# Nanobody mutations against a HigA family antidote protein

The nanobody covered a largely helical, partly hydrophobic surface on a HigA family addiction module antidote protein from Desulfovibrionaceae.

Target sequence: MADFTPIHPGEVLLKDFIEPLEVSHDKLAADLCTSEQHMGEIITGNRSITVETAMRLASFFGTSPQFWLNMQHQYDLVVFQKNNGGNGC

Starting nanobody: QVQLQESGGGLVQAGGSLRLSCAASGSSISGNIVGWYRQAPGKLRELVAAILNANTILYADSVKGRFTISRDNAKNTVYLQMNSLKAEDTAVYYCNALLVTDYSPNRYWGQGTQVTVSS

The predicted pose of the binder on its target:
Amino acid sequence: MADFTPIHPGEVLLKDFIEPLEVSHDKLAADLCTSEQHMGEIITGNRSITVETAMRLASFFGTSPQFWLNMQHQYDLVVFQKNNGGNGC
Amino acid sequence: QVQLQESGGGLVQAGGSLRLSCAASGSSISGNIVGWYRQAPGKLRELVAAILNANTILYADSVKGRFTISRDNAKNTVYLQMNSLKAEDTAVYYCNALLVTDYSPNRYWGQGTQVTVSS
């Protein structure tokens, strides 16, 4: 079990939603009311999914907002633990 | 456990119509992403159409205006109405569902149904 390799929700968005559904990045950014640059940062794991983004993703794809937020929270928790629990003080 | 079974494929003359059906069992397709993909010999599998939610339906450019995806939640079935068929529509058509649970998107495929369009 690879417990210390967290998956950012942006990777899930890209690999399980955008790519298989062939959604264009510009169409999705428009529907999220954000820029393509901002969305690109989410996809690469350099920007967190906020409540607003989670609500818009849920509306576009038909998921719950909690699906996106739970993944973001799990990612943040694991990253904090690796940076602060595994590297000493 | 989700199972998807396609039906309705066959041989049809160019300009004709076919209606594909995808019956789902083991879970409801209501509220889930469902779609149709196709793969022609020697080509990569491509998206044909998908339903994301009640207000968002995606079509490949090559089928817009000719194909219509729909869903009957009471029958737990997804349909693809294919009109004005062309030789390039010849392919195996696959039904697909993406079930989104707590943390896990789970994608399921049917076994496929052959569509052959003759000139």
């Amino acid at each position: 079990m690879a417990d210390f390799t967290p998956i950012h929700p942006g990777e899930v968005l890209l690999k399980d939603f955008i790519e298989p559904l062939e959604v264009s990045h510009d169409k999705l950014a428009a529907d999220l009311c954000t820029s393509e640059q901002h969305m690109g940062e989410i996809i690469t794991g350099n920007r967190s999914i906020t409540v607003e983004t989670a609500m818009r993703l849920a509306s576009f794809f038909g998921t719950s907002p909690q699906f996106w937020l739970n993944m973001q929270h799990q990612y943040d928790l694991v990253v904090f633990q690796k940076n602060n629990g595994g590297n000493g003080c | 456990q989700v199972q998807l079974q396609e039906s309705g494929g066959g041989l049809v003359q160019a300009g004709g119509s076919l209606r594909l059906s995808c019956a789902a069992s083991g879970s409801s397709i209501s509220g889930n992403i469902v779609g149709w993909y196709r793969q022609a010999p020697g080509k990569l599998r491509e998206l044909v159409a998908a339903i994301l939610n009640a207000n968002t339906i995606l079509y490949a450019d090559s089928v817009k205006g000719r194909f219509t995806i729909s869903r009957d939640n009471a029958k737990n079935t997804v349909y693809l109405q294919m009109n004005s068929l062309k030789a390039e529509d010849t392919a195996v058509y696959y039904c697909n569902a993406l079930l989104v649970t707590d943390y896990s998107p789970n994608r399921y495929w049917g076994q496929g149904t052959q569509v052959t369009v003759s000139s």

Residues are numbered sequentially along each chain, without an antibody numbering scheme. All structures, and the effect of every mutation, were inferred by computation rather than measured.

## Arginine in place of Asn55, asparagine in place of Thr101

This pair was likely beneficial for binding relative to the starting design, and it became the running best. Binder position 55, in CDR2, had no stable target contact with either residue, while position 101, in CDR3, only grazed the target's Phe67 before and after. The contacts did not explain the gain, and neither mutation was tested alone.

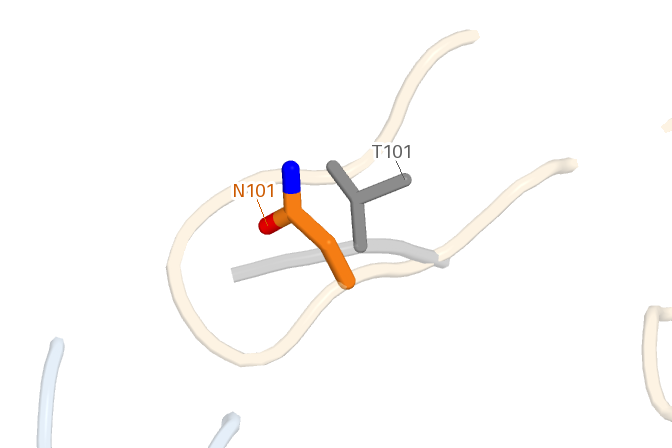
Asparagine in place of Thr101, with no target residue near enough to draw; close-ups show old side chains in gray, new ones in orange and target residues in blue. Dashes in these pictures mark polar contacts in a single prediction; the discussion ignores those that don't recur across predictions.

## Lysine in place of Asn32

Adding lysine here was expected to make binding weaker. Neither side chain at this CDR1 position held a contact with the target, but the binder's Asn53 lost its hydrogen bond to the backbone of target Ser59, suggesting an indirect effect on CDR2. The candidate was dropped.

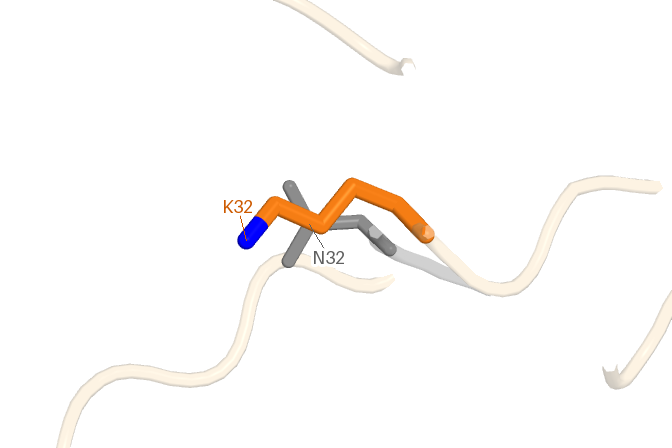
Lysine in place of Asn32, with no target residue near enough to draw.

## Isoleucine in place of Leu52

The predicted complex bearing isoleucine was far looser than with the running best. Leucine, in CDR2, had nestled against the target's Leu21, Phe60 and Phe61, whereas the candidate could not be placed reliably. Isoleucine is equally hydrophobic but branches nearer the backbone, so shape probably mattered. Leucine stayed.

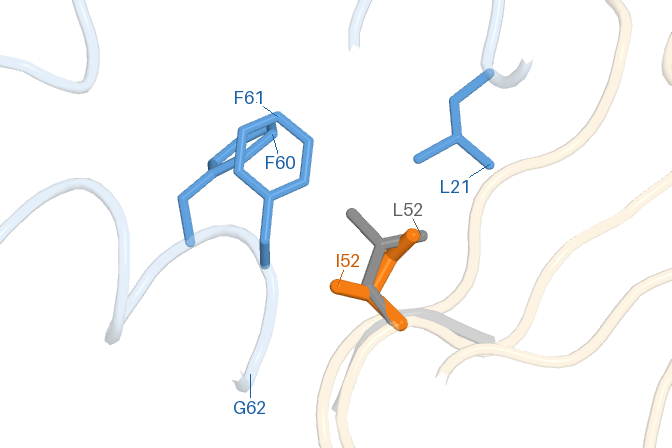
Isoleucine in place of Leu52, laid onto the earlier pose beside target Leu21, Phe60, Phe61 and Gly62.

## Threonine in place of Asn53

With threonine introduced, binding was predicted to weaken sharply. Asparagine, in CDR2, had hydrogen-bonded to the backbone of target Ser59 and Phe60, and no dependable pose emerged without it. Threonine's shorter reach and single hydroxyl presumably could not stand in for the amide, and it was set aside.

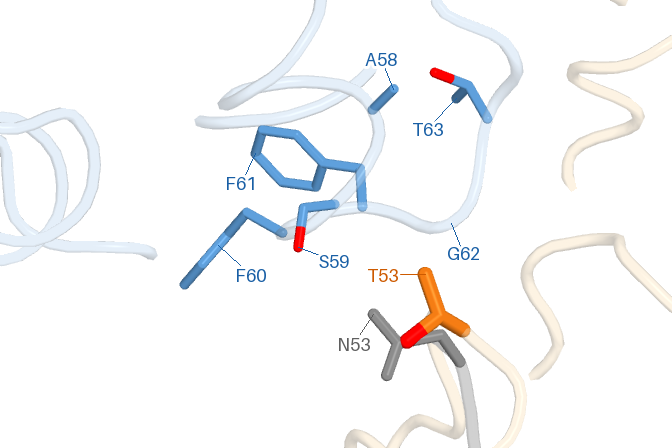
Threonine in place of Asn53, laid onto the earlier pose beside target residues Ala58 to Thr63.

## Arginine in place of Thr56

The call for this CDR2 arginine was that predicted binding went up. Threonine had only brushed the target's Phe60. Arginine lay against that residue, hydrogen-bonded to its backbone and formed a salt bridge with target Asp31.

These gains apparently outweighed both the nearby positive charge of target Lys27 and the loss of contact between binder Pro105 and target Val12. The candidate became the running best.

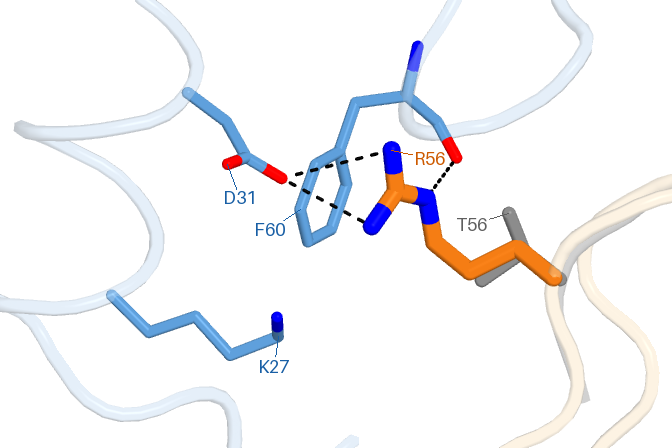
Arginine in place of Thr56, with target Lys27, Asp31 and Phe60.

## Threonine in place of Pro105

Threonine was likely very detrimental to binding and was not kept. Proline, in CDR3, had rested against the target's Asp16 and Phe67, but the candidate's placement was uncertain. A small polar side chain may have been a poor substitute for a ring on this surface.

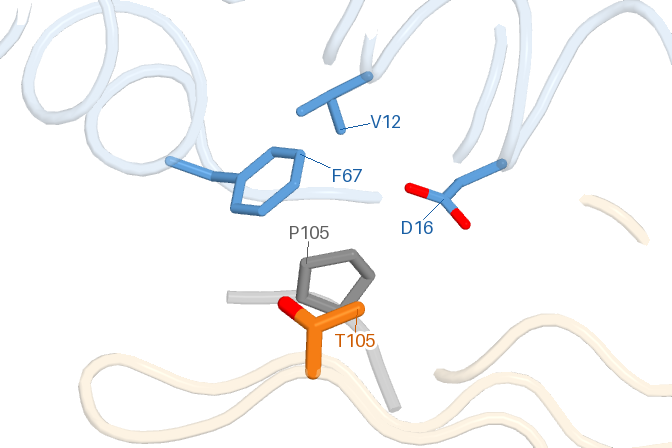
Threonine in place of Pro105, laid onto the earlier pose beside target Val12, Asp16 and Phe67.

## Serine in place of Arg107

Putting serine into this CDR3 position was expected to weaken binding. Arginine had hydrogen-bonded to the backbone of target Asp16 and leaned on Pro20. Serine, probably too short, made no lasting contact. Binder Pro105 regained its contact with target Val12, apparently without making up the loss, so arginine stayed.

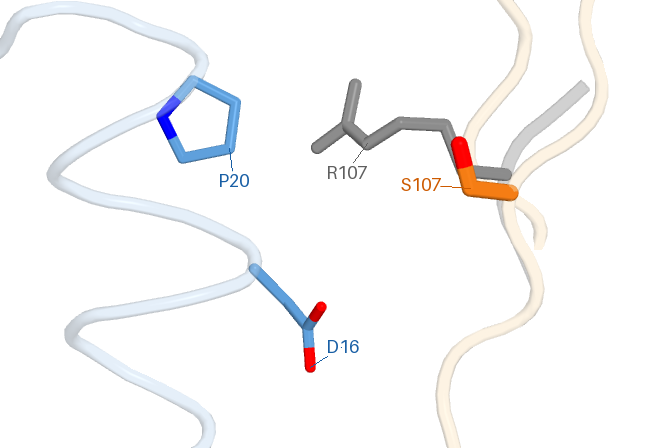
Serine in place of Arg107, with target Asp16 and Pro20.

## Leucine in place of Ala50

The complex bearing leucine was likely much looser than with the running best. Alanine, in CDR2, had just touched the target's Leu21, and the larger residue left no trustworthy pose. That light contact may have marked a tight space with no room to fill. Alanine was retained.

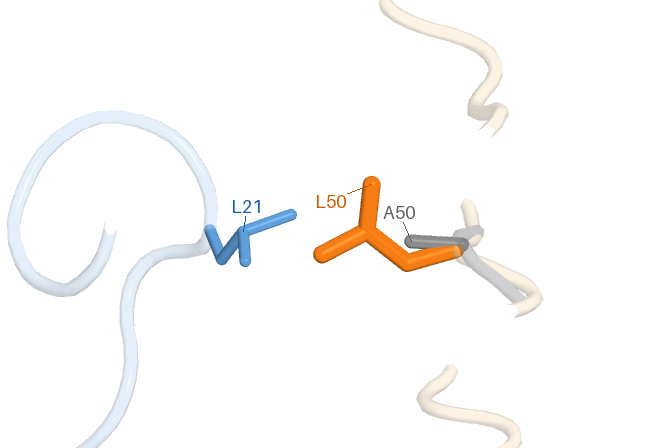
Leucine in place of Ala50, laid onto the earlier pose beside target Leu21.

## Phenylalanine in place of Asn53

Once phenylalanine was introduced, predicted binding fell steeply. The ring lay against target Gly62 but could not supply asparagine's hydrogen bonds to Ser59 and Phe60.

Although binder Pro105 recovered target Val12, binder Ile33 lost target Phe61, binder Val100 lost target Phe17, and the Arg56 salt bridge to target Asp31 broke. The bulk seemed to unsettle all three CDRs, and the candidate was dropped.

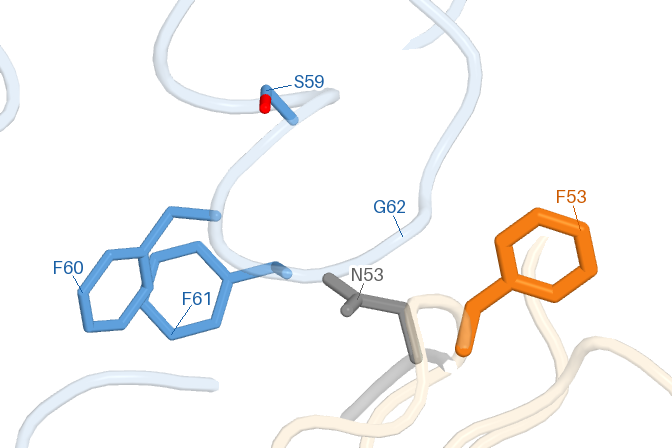
Phenylalanine in place of Asn53, with target Ser59, Phe60, Phe61 and Gly62.

## Histidine in place of Arg56

For histidine, the call was that predicted binding went far down. It still lay against target Phe60, but the backbone hydrogen bond and the Asp31 salt bridge were gone, as was binder Val100's contact with target Phe17. Shorter and mostly uncharged, histidine avoided the like-charge pairing with target Lys27, yet arginine's reach and charge appeared to be worth more. Arginine stayed.

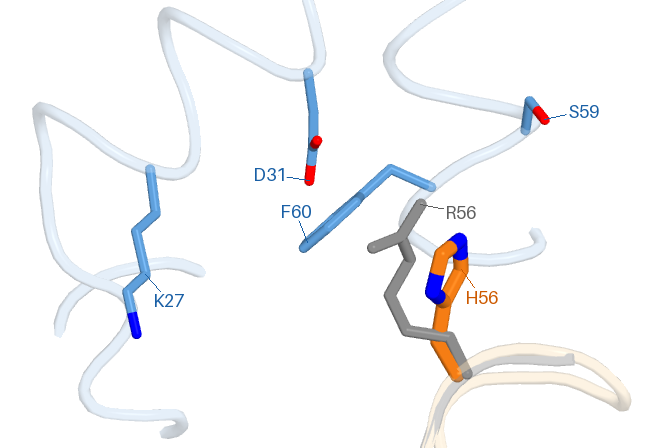
Histidine in place of Arg56, with target Lys27, Asp31, Ser59 and Phe60.

## Tryptophan in place of Asn53

Tryptophan was likely highly detrimental to binding relative to the running best. It settled against target Ser59 and Gly62 without making asparagine's backbone hydrogen bonds. Together with threonine and phenylalanine, this suggested that the site needed a precisely placed amide more than added surface. It was not carried forward.

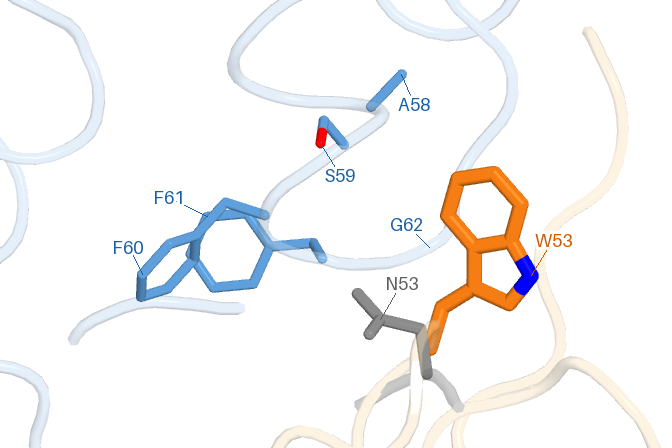
Tryptophan in place of Asn53, with target residues Ala58 to Gly62.

## Tryptophan in place of Asn53, valine in place of Tyr103

Adding both mutations was expected to make binding much weaker. Asn53 had bonded to the target backbone, and Tyr103, in CDR3, had lain against target Asn70. The candidate had no reliable pose and was discarded. Since tryptophan alone had already fared very poorly, valine's own effect remained unknown.

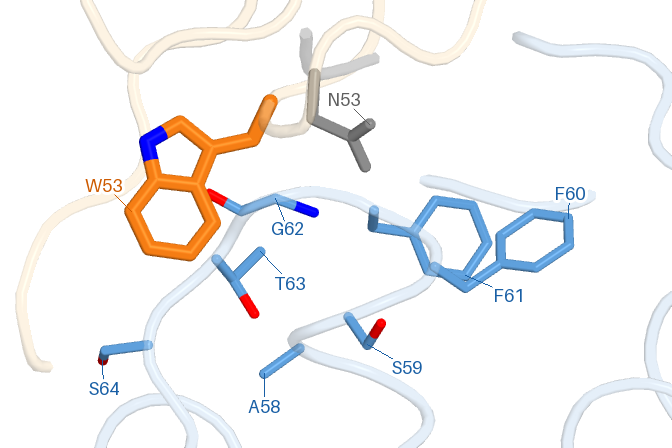
Tryptophan in place of Asn53 in the double mutant, laid onto the earlier pose beside target residues Ala58 to Ser64.

## Tyrosine in place of Pro105

The complex bearing tyrosine was likely tighter than with the running best. Tyrosine kept proline's contacts with target Asp16 and Phe67, reached Val12 and added a hydrogen bond to Asp16.

A large ring with a polar tip seemed to suit this mixed hydrophobic and acidic patch, where threonine had offered a hydroxyl but little surface. Proline's backbone rigidity was evidently dispensable. This candidate became the running best.

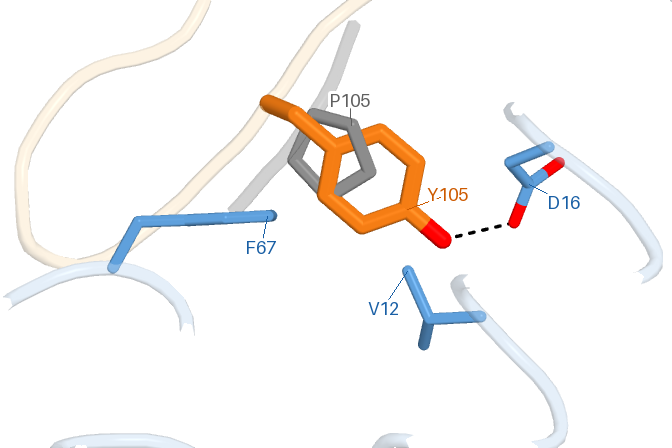
Tyrosine in place of Pro105, with target Val12, Asp16 and Phe67.

## Tryptophan in place of Leu52

With tryptophan introduced here, binding was predicted to weaken. It preserved leucine's contacts with target Leu21, Phe60 and Phe61 and even added a hydrogen bond to the Phe60 backbone, so the contacts did not account for the decline. As with isoleucine, the shape may have fitted less well. Leucine was kept.

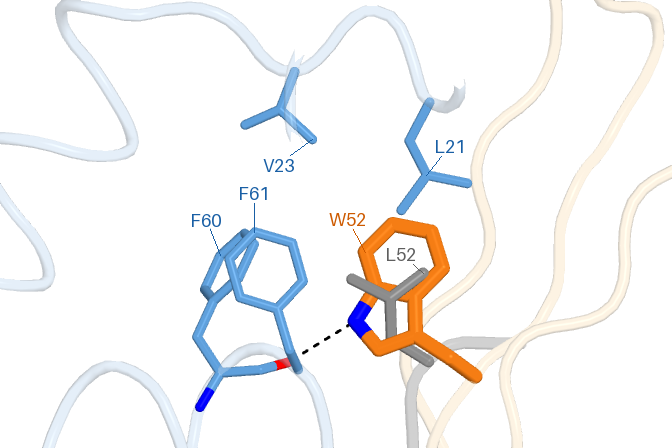
Tryptophan in place of Leu52, with target Leu21, Val23, Phe60 and Phe61.

## Glycine in place of Asp102

The call for glycine was that predicted binding went down. Aspartate, in CDR3, had hydrogen-bonded to target Ser64, rested against Gln66 and bonded through its own backbone to Asn70. Glycine merely skimmed Gln66, Phe67 and Asn70. Removing the side chain probably cost a polar anchor and loosened the loop, so aspartate stayed.

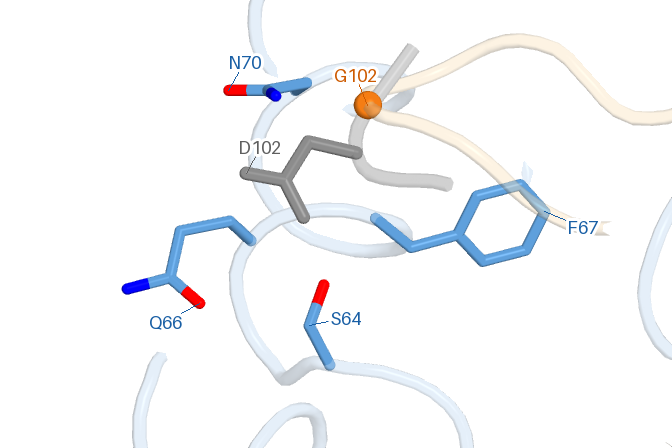
Glycine in place of Asp102, with target Ser64, Gln66, Phe67 and Asn70.

## Methionine in place of Ser104

Methionine was likely about neutral for binding. Both residues at this CDR3 position made only glancing contact with target Phe67, so the longer side chain apparently found nothing more to grip. The running best kept serine.

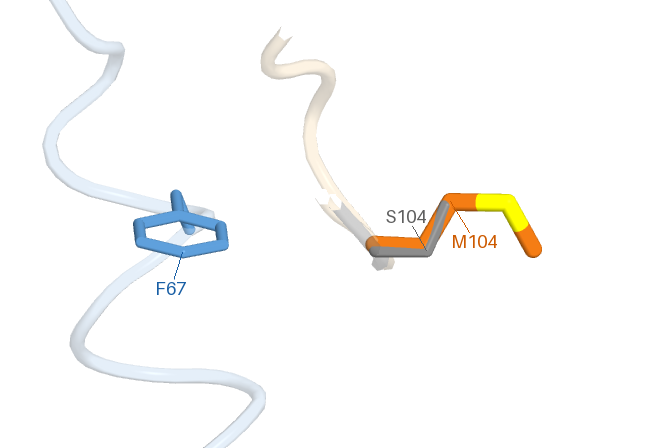
Methionine in place of Ser104, with target Phe67.

## Tyrosine in place of Leu58

Adding tyrosine at this CDR2 position was expected to make binding weaker. Leucine had lightly touched target Leu21 and Val23, while tyrosine instead brushed Lys27 and Phe60. The backbone of binder Leu47 also lost its hydrogen bond to target Glu22, perhaps because the ring shifted this edge of the interface. The mutation was not kept.

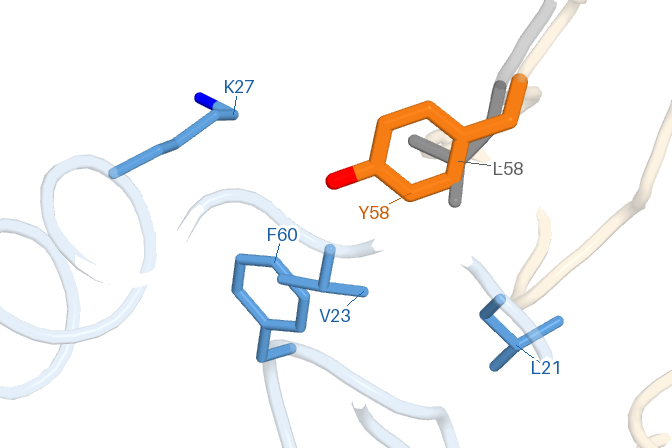
Tyrosine in place of Leu58, with target Leu21, Val23, Lys27 and Phe60.

## The final design and the target's preferences

The overall best carried arginine in place of both Asn55 and Thr56, asparagine in place of Thr101 and tyrosine in place of Pro105. It was predicted to bind far better than the starting design, with a confidently modelled interface.

Final nanobody: QVQLQESGGGLVQAGGSLRLSCAASGSSISGNIVGWYRQAPGKLRELVAAILNARRILYADSVKGRFTISRDNAKNTVYLQMNSLKAEDTAVYYCNALLVNDYSYNRYWGQGTQVTVSS

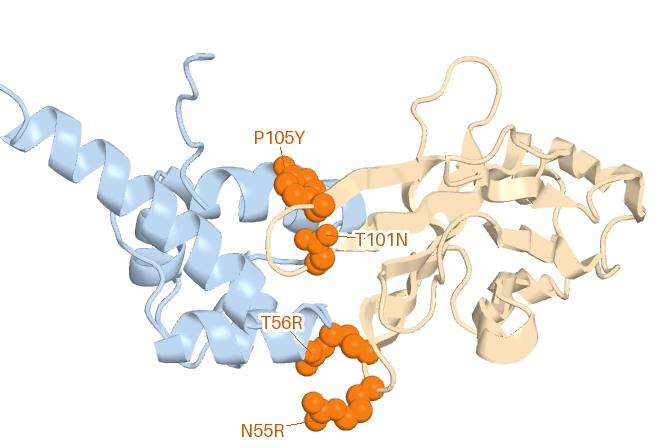
The whole final complex, with the target pale blue, the binder pale orange and side chains that differ from the start as orange spheres.

The predictions favored hydrophobic cover for the target's Phe17, Leu21, Phe60, Phe61 and Phe67, supplied by binder Ile33, Leu52, Leu98 and Val100. Framework Tyr37 and Leu47 held the target stretch from Pro20 to Glu22. Of these binder positions, only 52 was varied, and leucine fared best there.

Around that core, the predictions favored polar side chains with the reach to meet specific partners: binder Asn53 for the target backbone at Ser59 and Phe60, Arg56 for Asp31, Asp102 for Ser64, and Arg107 for the Asp16 backbone. At binder position 105, they favored a hydrogen-bonding aromatic ring spanning target Val12, Asp16 and Phe67.

They argued against extra bulk at binder positions 50, 52, 53 and 58, branching near the backbone at 52, 53 and 105, shorter side chains at 56, 102 and 107, and lysine at 32.